# Mutating an antibody Fv against a DUF1828 protein

The target is a DUF1828 domain-containing protein from Agrilactobacillus fermenti: MKTVTNRRNSLGRLQHEYQKVDPQMFAFDVDTAICTLRSHQTIYLSLSGRRASLTDAGYTLSSFEYSMFDETQKQLLTEVLNQTGVEMDPDYEFHKDTQLDEIDQELENMAIVIRMVKQIQYHNDH

The starting Fv, with its heavy chain (HC) and light chain (LC) each numbered sequentially: VH: EVQLVQSGGGLVKPGGSLRLSCAASGIIISKKAFSWVRQAPGKGLEWVSVITVGGDTYYADSVKGRFTISRDNSKNTLYLQMNSLRAEDTAVYYCARLALPTINREKDNYWGQGTLVTVSS VL: DIQMTQSPSSLSASVGDRVTITCRASQSIGWYLNWYQQKPGKAPKLLIYAADKLQSGVPSRFSGSGSETEFTLTISSLHPDDFATYYCQQDKDSIRVTFGQGTKVEIK

In silico complex, binder last:
Amino acid sequence: MKTVTNRRNSLGRLQHEYQKVDPQMFAFDVDTAICTLRSHQTIYLSLSGRRASLTDAGYTLSSFEYSMFDETQKQLLTEVLNQTGVEMDPDYEFHKDTQLDEIDQELENMAIVIRMVKQIQYHNDH
Amino acid sequence: EVQLVQSGGGLVKPGGSLRLSCAASGIIISKKAFSWVRQAPGKGLEWVSVITVGGDTYYADSVKGRFTISRDNSKNTLYLQMNSLRAEDTAVYYCARLALPTINREKDNYWGQGTLVTVSS
Amino acid sequence: DIQMTQSPSSLSASVGDRVTITCRASQSIGWYLNWYQQKPGKAPKLLIYAADKLQSGVPSRFSGSGSETEFTLTISSLHPDDFATYYCQQDKDSIRVTFGQGTKVEIK
């Protein structure tokens, strides 16, 4: 029996705006504003059958920027990762599995982590 | 084309030390996480160590405190310093760029050719 | 650490046979499972990632299935090139990855 790959063209109505960028990938432009600073981040959703995974594709945090975090800042990052369930891999890509009916909530979890990182980066740059 | 070229293996007595090298081309060592994986003769694969993009290092319990993973970004080379070697450390050692867990279309997965380390009296 | 147990440890099969190898995780790992093929004297080669995704250049006779704690690698029709040892590997813990003990597929 061969499985026919469903090419989902739409995720339906979501709170976050998105566009399809690949047969099994969607791009979300997520609001990551901190204080008065406007900020947006692209988060990608990859699909495989009924499974879905969100990723920032590693665009949030570079190795150089992380090297400038002090121990308190690293602890804050660790705490927000634990609270949201977002994972940071050894390349410093942020990612999390989701289900199709949880995409908006899990995008907000990703945004929480990204806002923390951007707050730290802003503080370290100023 | 990505290539990982290993060197530095050999025969060493218990308690001795050895440094393995893994020279990379076609991929930048400082921008990707890299790992060491070993395989004892006739046995399965065992993860040994990883260095993250940020330079943090992690080790299997069996080697912690004796082995040190490092890199020289100017030479684009990964190292494994092995101290206090034991007979059970006898294995082929691979440096590797392991696939990471996002659902992507194609994964980075590159392995060196393997270097035999023999720890024997 | 997350322990991975493969079954069987070895099997004998003929060209054209359907081969099934299983891998069990000591805790739920979602879909974070990879399959490797290794031939004698060679480094491992990635076949399957994310439980059921085929790596580029891997023949379609290889397939993966399963989730959470139980996973299967299937070779639908064994070719001479497929006699090798197969390993599963979890990357749910992407820092501390672990491998199964391996399954050797031998010619009958």
């Amino acid at each position: 029996m061969k499985t026919v790959t469903n090419r989902r063209n739409s995720l339906g109505r979501l709170q976050h705006e998105y566009q399809k960028v690949d047969p099994q990938m969607f791009a979300f432009d997520v609001d990551t504003a901190i204080c008065t600073l406007r900020s947006h981040q692209t988060i990608y959703l990859s699909l495989s059958g009924r499974r879905a995974s969100l990723t920032d594709a590693g665009y949030t945090l570079s190795s150089f920027e992380y090297s400038m975090f002090d121990e308190t800042q690293k602890q804050l990052l660790t705490e927000v990762l634990n609270q949201t369930g977002v994972e940071m891999d050894p390349d410093y890509e942020f990612h999390k599995d989701t289900q199709l009916d949880e995409i908006d909530q899990e995008l907000e979890n990703m945004a929480i982590v990204i806002r923390m990182v951007k707050q730290i980066q802003y503080h370290n740059d100023h | 084309e990505v290539q990982l070229v290993q060197s530095g293996g050999g025969l060493v007595k218990p308690g001795g030390s050895l440094r393995l090298s893994c020279a990379a081309s076609g991929i930048i060592i400082s921008k990707k996480a890299f790992s060491w994986v070993r395989q004892a003769p006739g046995k399965g694969l065992e993860w040994v160590s990883v260095i993250t993009v940020g330079g943090d290092t992690y080790y299997a319990d069996s080697v912690k405190g004796r082995f040190t993973i490092s890199r020289d970004n100017s030479k684009n080379t990964l190292y494994l310093q092995m101290n206090s070697l034991r007979a059970e450390d006898t294995a082929v050692y691979y440096c590797a760029r392991l696939a990471l867990p996002t659902i992507n279309r194609e994964k980075d997965n590159y392995w060196g050719q393997g270097t035999l380390v023999t720890v024997s009296s | 650490d997350i322990q991975m147990t493969q079954s069987p440890s070895s099997l004998s099969a003929s060209v054209g046979d359907r081969v099934t190898i299983t891998c069990r995780a000591s805790q739920s790992i979602g879909w974070y499972l990879n399959w490797y093929q290794q031939k004698p004297g060679k480094a491992p080669k990635l076949l399957i990632y994310a439980a059921d995704k085929l790596q580029s250049g891997v023949p379609s006779r290889f397939s993966g299935s399963g989730s959470e704690t139980e996973f299967t690698l299937t070779i639908s029709s064994l070719h001479p090139d497929d006699f090798a040892t197969y390993y599963c590997q979890q990357d749910k813990d992407s820092i501390r990855v672990t491998f199964g003990q391996g399954t050797k597929v031998e010619i009958k």

Every structure and outcome here comes from computational prediction, not from laboratory measurement.

## 1. What does HC G54->M / HC R105->N do?

HC G54 hydrogen bonds to target Y92 through its backbone, and HC R105 grazes target M25. Predicted affinity is far lower than for the starting design, which remains the current lead. No reliable binding pose emerges. Methionine may crowd the turn beside Y92, though either mutation could be responsible.

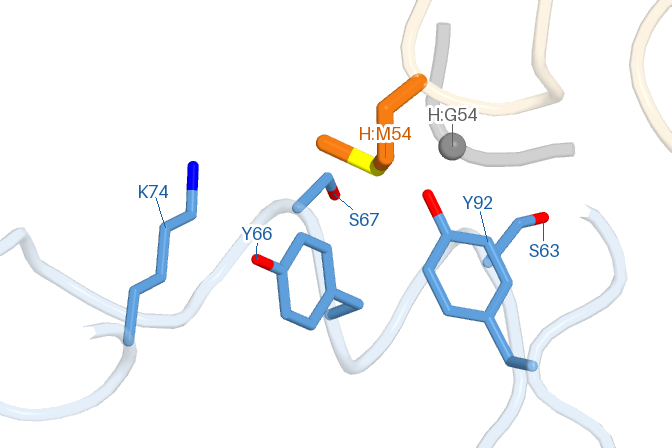
HC G54->M, with the old residue gray, the new one orange, and target S63, Y66, S67, K74 and Y92 blue. Here and below, any dashes link polar atoms that lie close in one sampled model; the text goes by what most predictions agree on, which may be fewer bonds.

## 2. How does HC D56->E / HC R97->S / LC W31->L fare?

HC D56 brushes target Y66 and Y92, HC R97 forms a salt bridge with target D91, and LC W31 lies against target R51 and D97. The predicted effect is strongly negative, and the complex cannot be placed with confidence. Losing both a charge pair and a broad aromatic surface is a plausible cause.

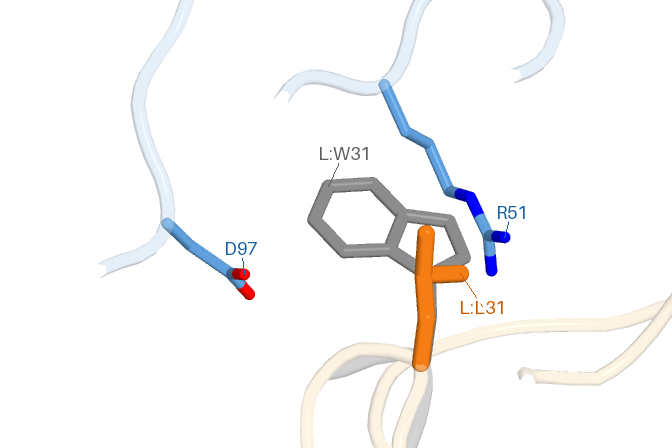
LC W31->L, overlaid on the earlier pose beside target R51 and D97.

## 3. What follows from HC A33->L / HC T102->D / LC S94->T?

HC A33 rests on target P90, its backbone hydrogen bonding to D91. HC T102 contacts target E93, while LC S94 skims target D89 and P90. Predicted binding is greatly reduced, leaving no dependable pose. Leucine may be too large beside P90, and aspartate may repel E93.

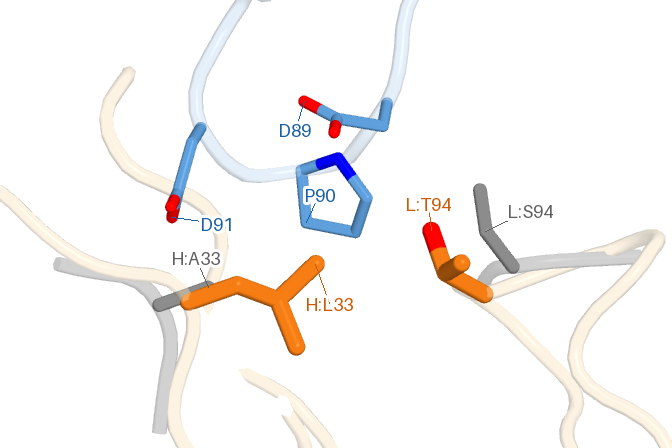
LC S94->T and HC A33->L, overlaid on the earlier pose near target D89, P90 and D91.

## 4. What about HC T52->S / HC D56->E / LC K92->R?

HC T52 touches target P90 and hydrogen bonds to Y92. HC D56 only just reaches target Y66 and Y92, as LC K92 does target E87. Predicted affinity is higher, and this variant becomes the current lead.

HC S52 keeps the P90 contact, HC E56 takes over the hydrogen bond to Y92, and LC R92 forms a salt bridge with E87. LC I95 also settles against P90. The longer reach of glutamate and arginine probably helps, but no mutation can be credited alone.

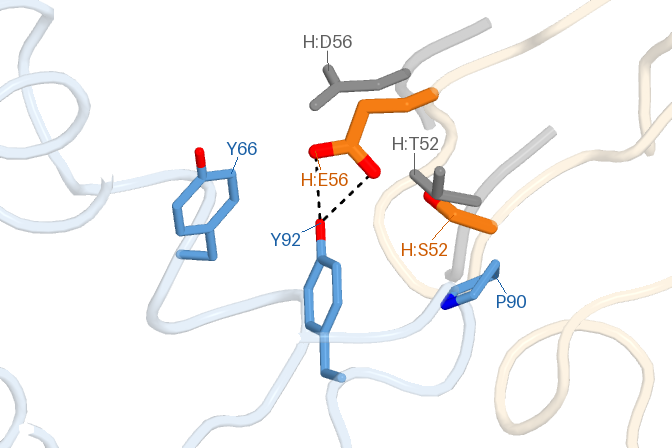
HC T52->S and HC D56->E with target Y66, P90 and Y92.

## 5. How does HC R105->Y / LC R92->K / LC I95->L compare?

In the current lead, HC R105 pairs with target D22, LC R92 pairs with target E87, and LC I95 leans on target P90. Predicted binding is sharply reduced. Both LC replacements keep their contacts, whereas HC Y105 merely brushes target M25 and A57. The lost D22 salt bridge may contribute, though the LC changes could matter too.

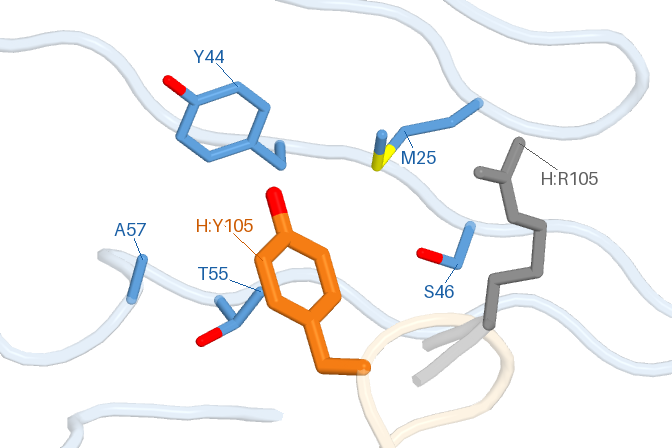
HC R105->Y, with the old binder overlaid on the new pose, near target M25, Y44 and A57.

## 6. What happens with LC Y32->W / LC D52->E?

LC Y32 lies against target D97 and hydrogen bonds to it, and LC D52 hydrogen bonds to target S48. The predicted effect is negative. LC W32 keeps the D97 bond and reaches target S53, but LC E52 loses the S48 bond. HC I103 shifts from target L47 and S53 toward M25, Y44 and T55, suggesting that the larger side chains disturb the neighboring fit.

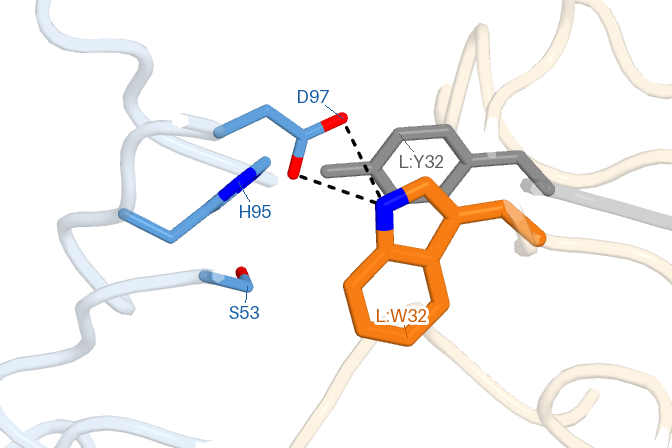
LC Y32->W with target S53, H95 and D97.

## 7. What is the effect of HC A99->P?

HC A99, in CDR-H3, makes no lasting contact with the target. Predicted binding is essentially unchanged, and the mutation is not kept. Proline also stays clear of the target, while a few contacts elsewhere come and go. The loop seems to tolerate a stiffer backbone here without benefiting.

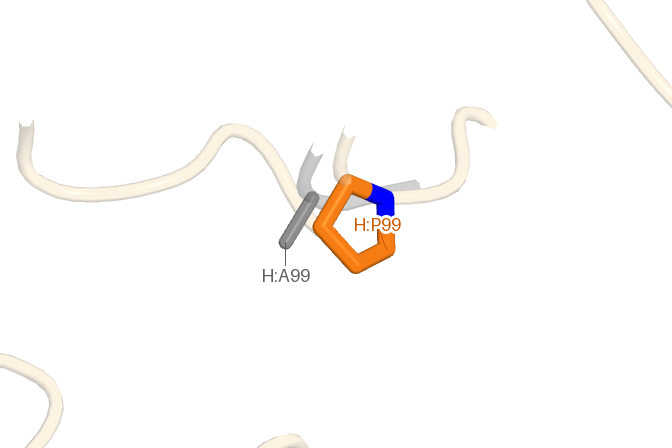
HC A99->P, with no target residue close enough to draw.

## 8. Where does HC E56->Y / HC R105->Q take the design?

HC E56 touches and hydrogen bonds to target Y92, and HC R105 forms a salt bridge with target D22. Predicted affinity is much lower, with no trustworthy pose to inspect. A bulky ring may fit poorly beside Y92, but its effect cannot be separated from the loss of arginine.

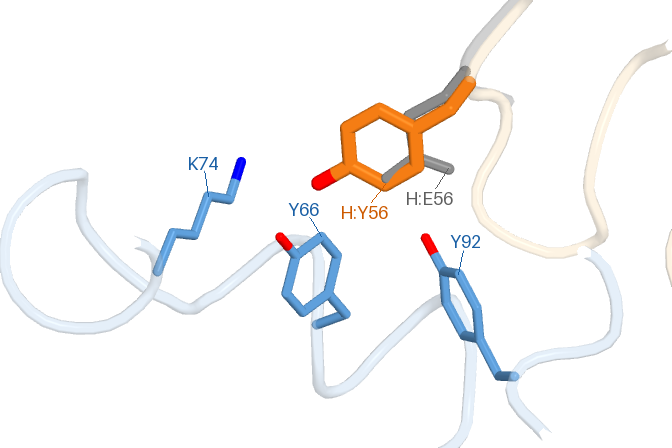
HC E56->Y, overlaid on the earlier pose near target Y66, K74 and Y92.

## 9. What comes of HC G54->D / HC L100->F?

The HC G54 backbone bonds to target Y92, and HC L100 sits against target D91. The predicted effect is large and negative, and the binding arrangement becomes uncertain. As with methionine, the turn may need glycine's small size or flexibility, although phenylalanine could also crowd D91.

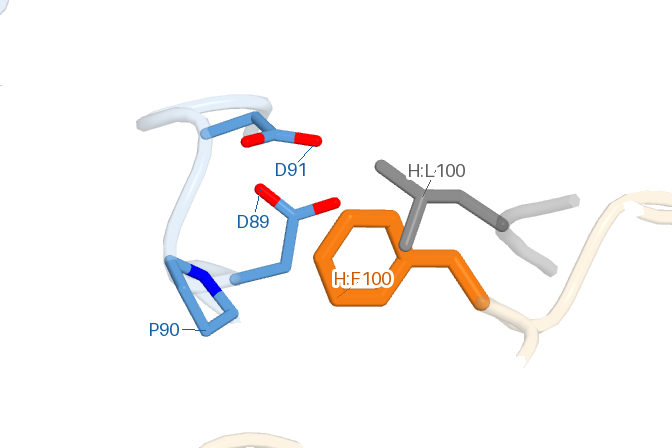
HC L100->F with target D89, P90 and D91.

## 10. How does HC A33->T / HC S52->F / LC G30->R turn out?

HC A33 and HC S52 both touch target P90, with the A33 backbone also bonding to D91. LC G30 has no consistent partner. Predicted binding is severely reduced, and no convincing pose forms. One reading is that the space around P90 suits only small side chains at these HC positions.

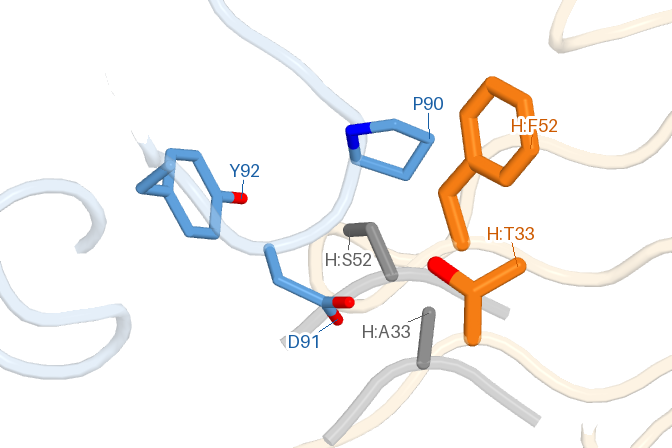
HC A33->T and HC S52->F with target P90, D91 and Y92.

## 11. What does HC L100->K / HC R105->Q do?

HC L100 contacts target D91, and HC R105 pairs with target D22. The predicted effect is about neutral, so the current lead stays. HC K100 forms salt bridges with target D89, D91 and E93, while HC Q105 gives up D22 and only grazes E93. The new pairs may be offset by lost contacts and the cost of stripping water from charges. Evidently the D22 bridge is dispensable in this combination.

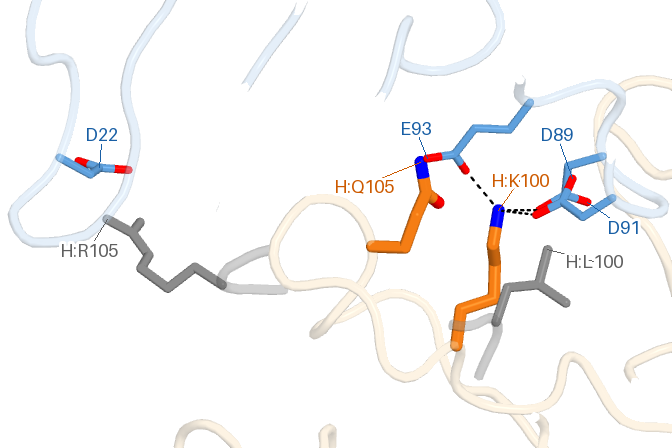
HC L100->K and HC R105->Q with target D22, D89, D91 and E93.

## 12. How does LC Y32->R fare?

LC Y32 meets target D97 through packing and a hydrogen bond. Predicted binding is improved, making this variant the current lead. LC R32 forms a salt bridge with D97, which likely suits the carboxylate better than a neutral partner does. Elsewhere, LC K53 switches its hydrogen bond from target Q24 to S48, and LC S94 gains contact with target D89.

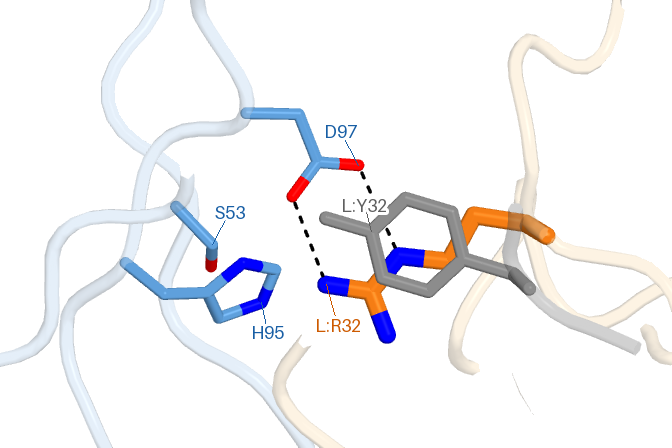
LC Y32->R with target S53, H95 and D97.

## 13. What happens with HC I29->F / HC V53->I?

HC I29 has no stable target contact. HC V53 nestles against target D91 and Y92 and shares a backbone-to-backbone hydrogen bond with P90. The predicted effect is positive, and both mutations join the current lead. HC I53 keeps those contacts and also reaches target S63, while HC F29 stays off the target. Isoleucine's extra carbon may fill a gap, though F29 could help by shaping its own loop.

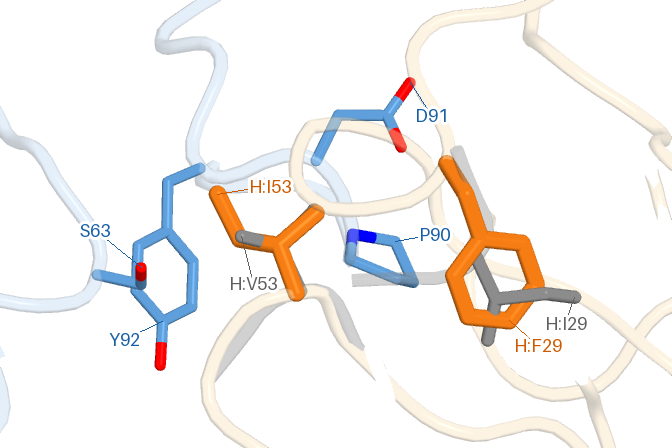
HC V53->I and HC I29->F with target S63, P90, D91 and Y92.

## 14. What about HC E56->W / HC N104->L?

HC E56 now touches target Y66 as well as Y92, to which it still hydrogen bonds. HC N104 hydrogen bonds to the backbone of target L47. Predicted affinity is far lower. HC W56 leaves Y92, bonding to Y66 and touching target K74, while HC L104 rests on target M25. These contacts apparently cannot replace the original hydrogen bonds.

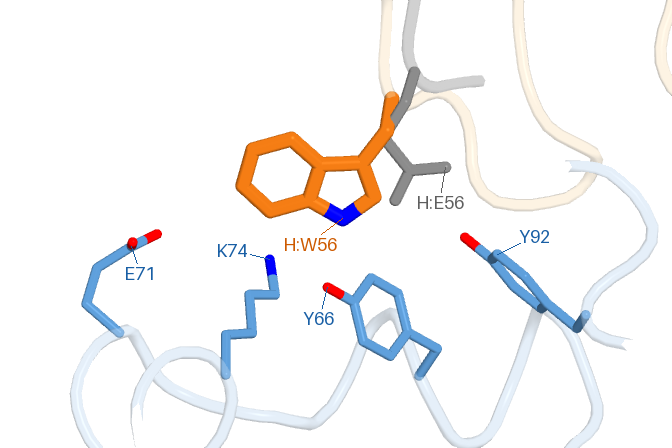
HC E56->W with target Y66, E71, K74 and Y92.

## 15. How does HC S52->R / LC A50->S compare?

HC S52 touches target P90, and the LC A50 backbone bonds to target R51. Predicted binding is greatly reduced. LC S50 keeps its bond and HC R52 contacts target P90 and Y92, but LC I95 loses its hold on P90. The contacts alone hardly explain so large a drop, though crowding at HC 52 would also fit the phenylalanine variant.

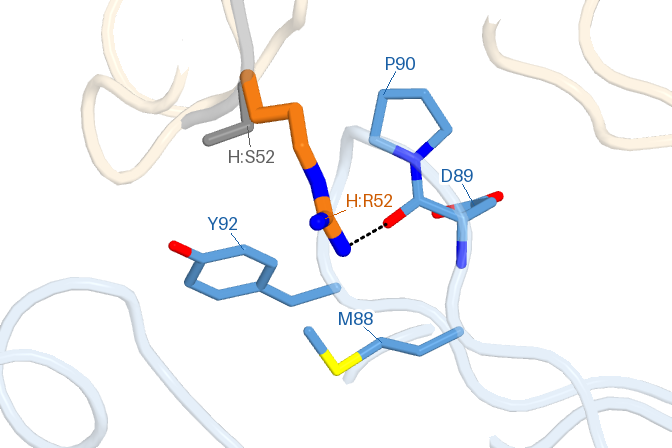
HC S52->R with target M88, D89, P90 and Y92.

## Which design comes out best?

Variant 13 does, with predicted affinity far higher than at the start. It carries HC I29->F / HC T52->S / HC V53->I / HC D56->E / LC Y32->R / LC K92->R.

Its sequence: VH: EVQLVQSGGGLVKPGGSLRLSCAASGIIFSKKAFSWVRQAPGKGLEWVSVISIGGETYYADSVKGRFTISRDNSKNTLYLQMNSLRAEDTAVYYCARLALPTINREKDNYWGQGTLVTVSS VL: DIQMTQSPSSLSASVGDRVTITCRASQSIGWRLNWYQQKPGKAPKLLIYAADKLQSGVPSRFSGSGSETEFTLTISSLHPDDFATYYCQQDRDSIRVTFGQGTKVEIK

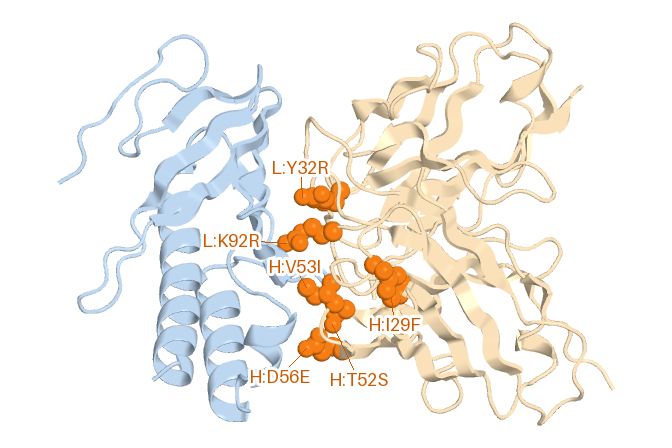
The final complex, with the target pale blue, the binder pale orange and the side chains that differ from the start as orange spheres.

## What does this target want from a binder?

The predictions favor a close fit around the target's P90, D91 and Y92 loop. That means small residues at HC 33 and 52, glycine at HC 54, a branched hydrophobic side chain at HC 53, glutamate at HC 56 to reach Y92, and arginine at HC 97 to pair with D91.

Along the target's strands, they favor arginines at LC 32 and 92, facing target D97 and E87. Of the retained mutations, only LC Y32->R shows its predicted benefit in isolation. LC W31 and HC I103 supply nonpolar surface around target R51, LC D52 pairs with its charge, and the HC N104 amide bonds to the backbone of target L47.

The predictions disfavor variants with bulk at HC 33, 52 or 54, aromatic rings at HC 56, or the loss of HC R97 or HC N104, although each warning rests on combined mutations. Extra salt bridges do not guarantee higher predicted affinity when existing contacts are given up alongside them.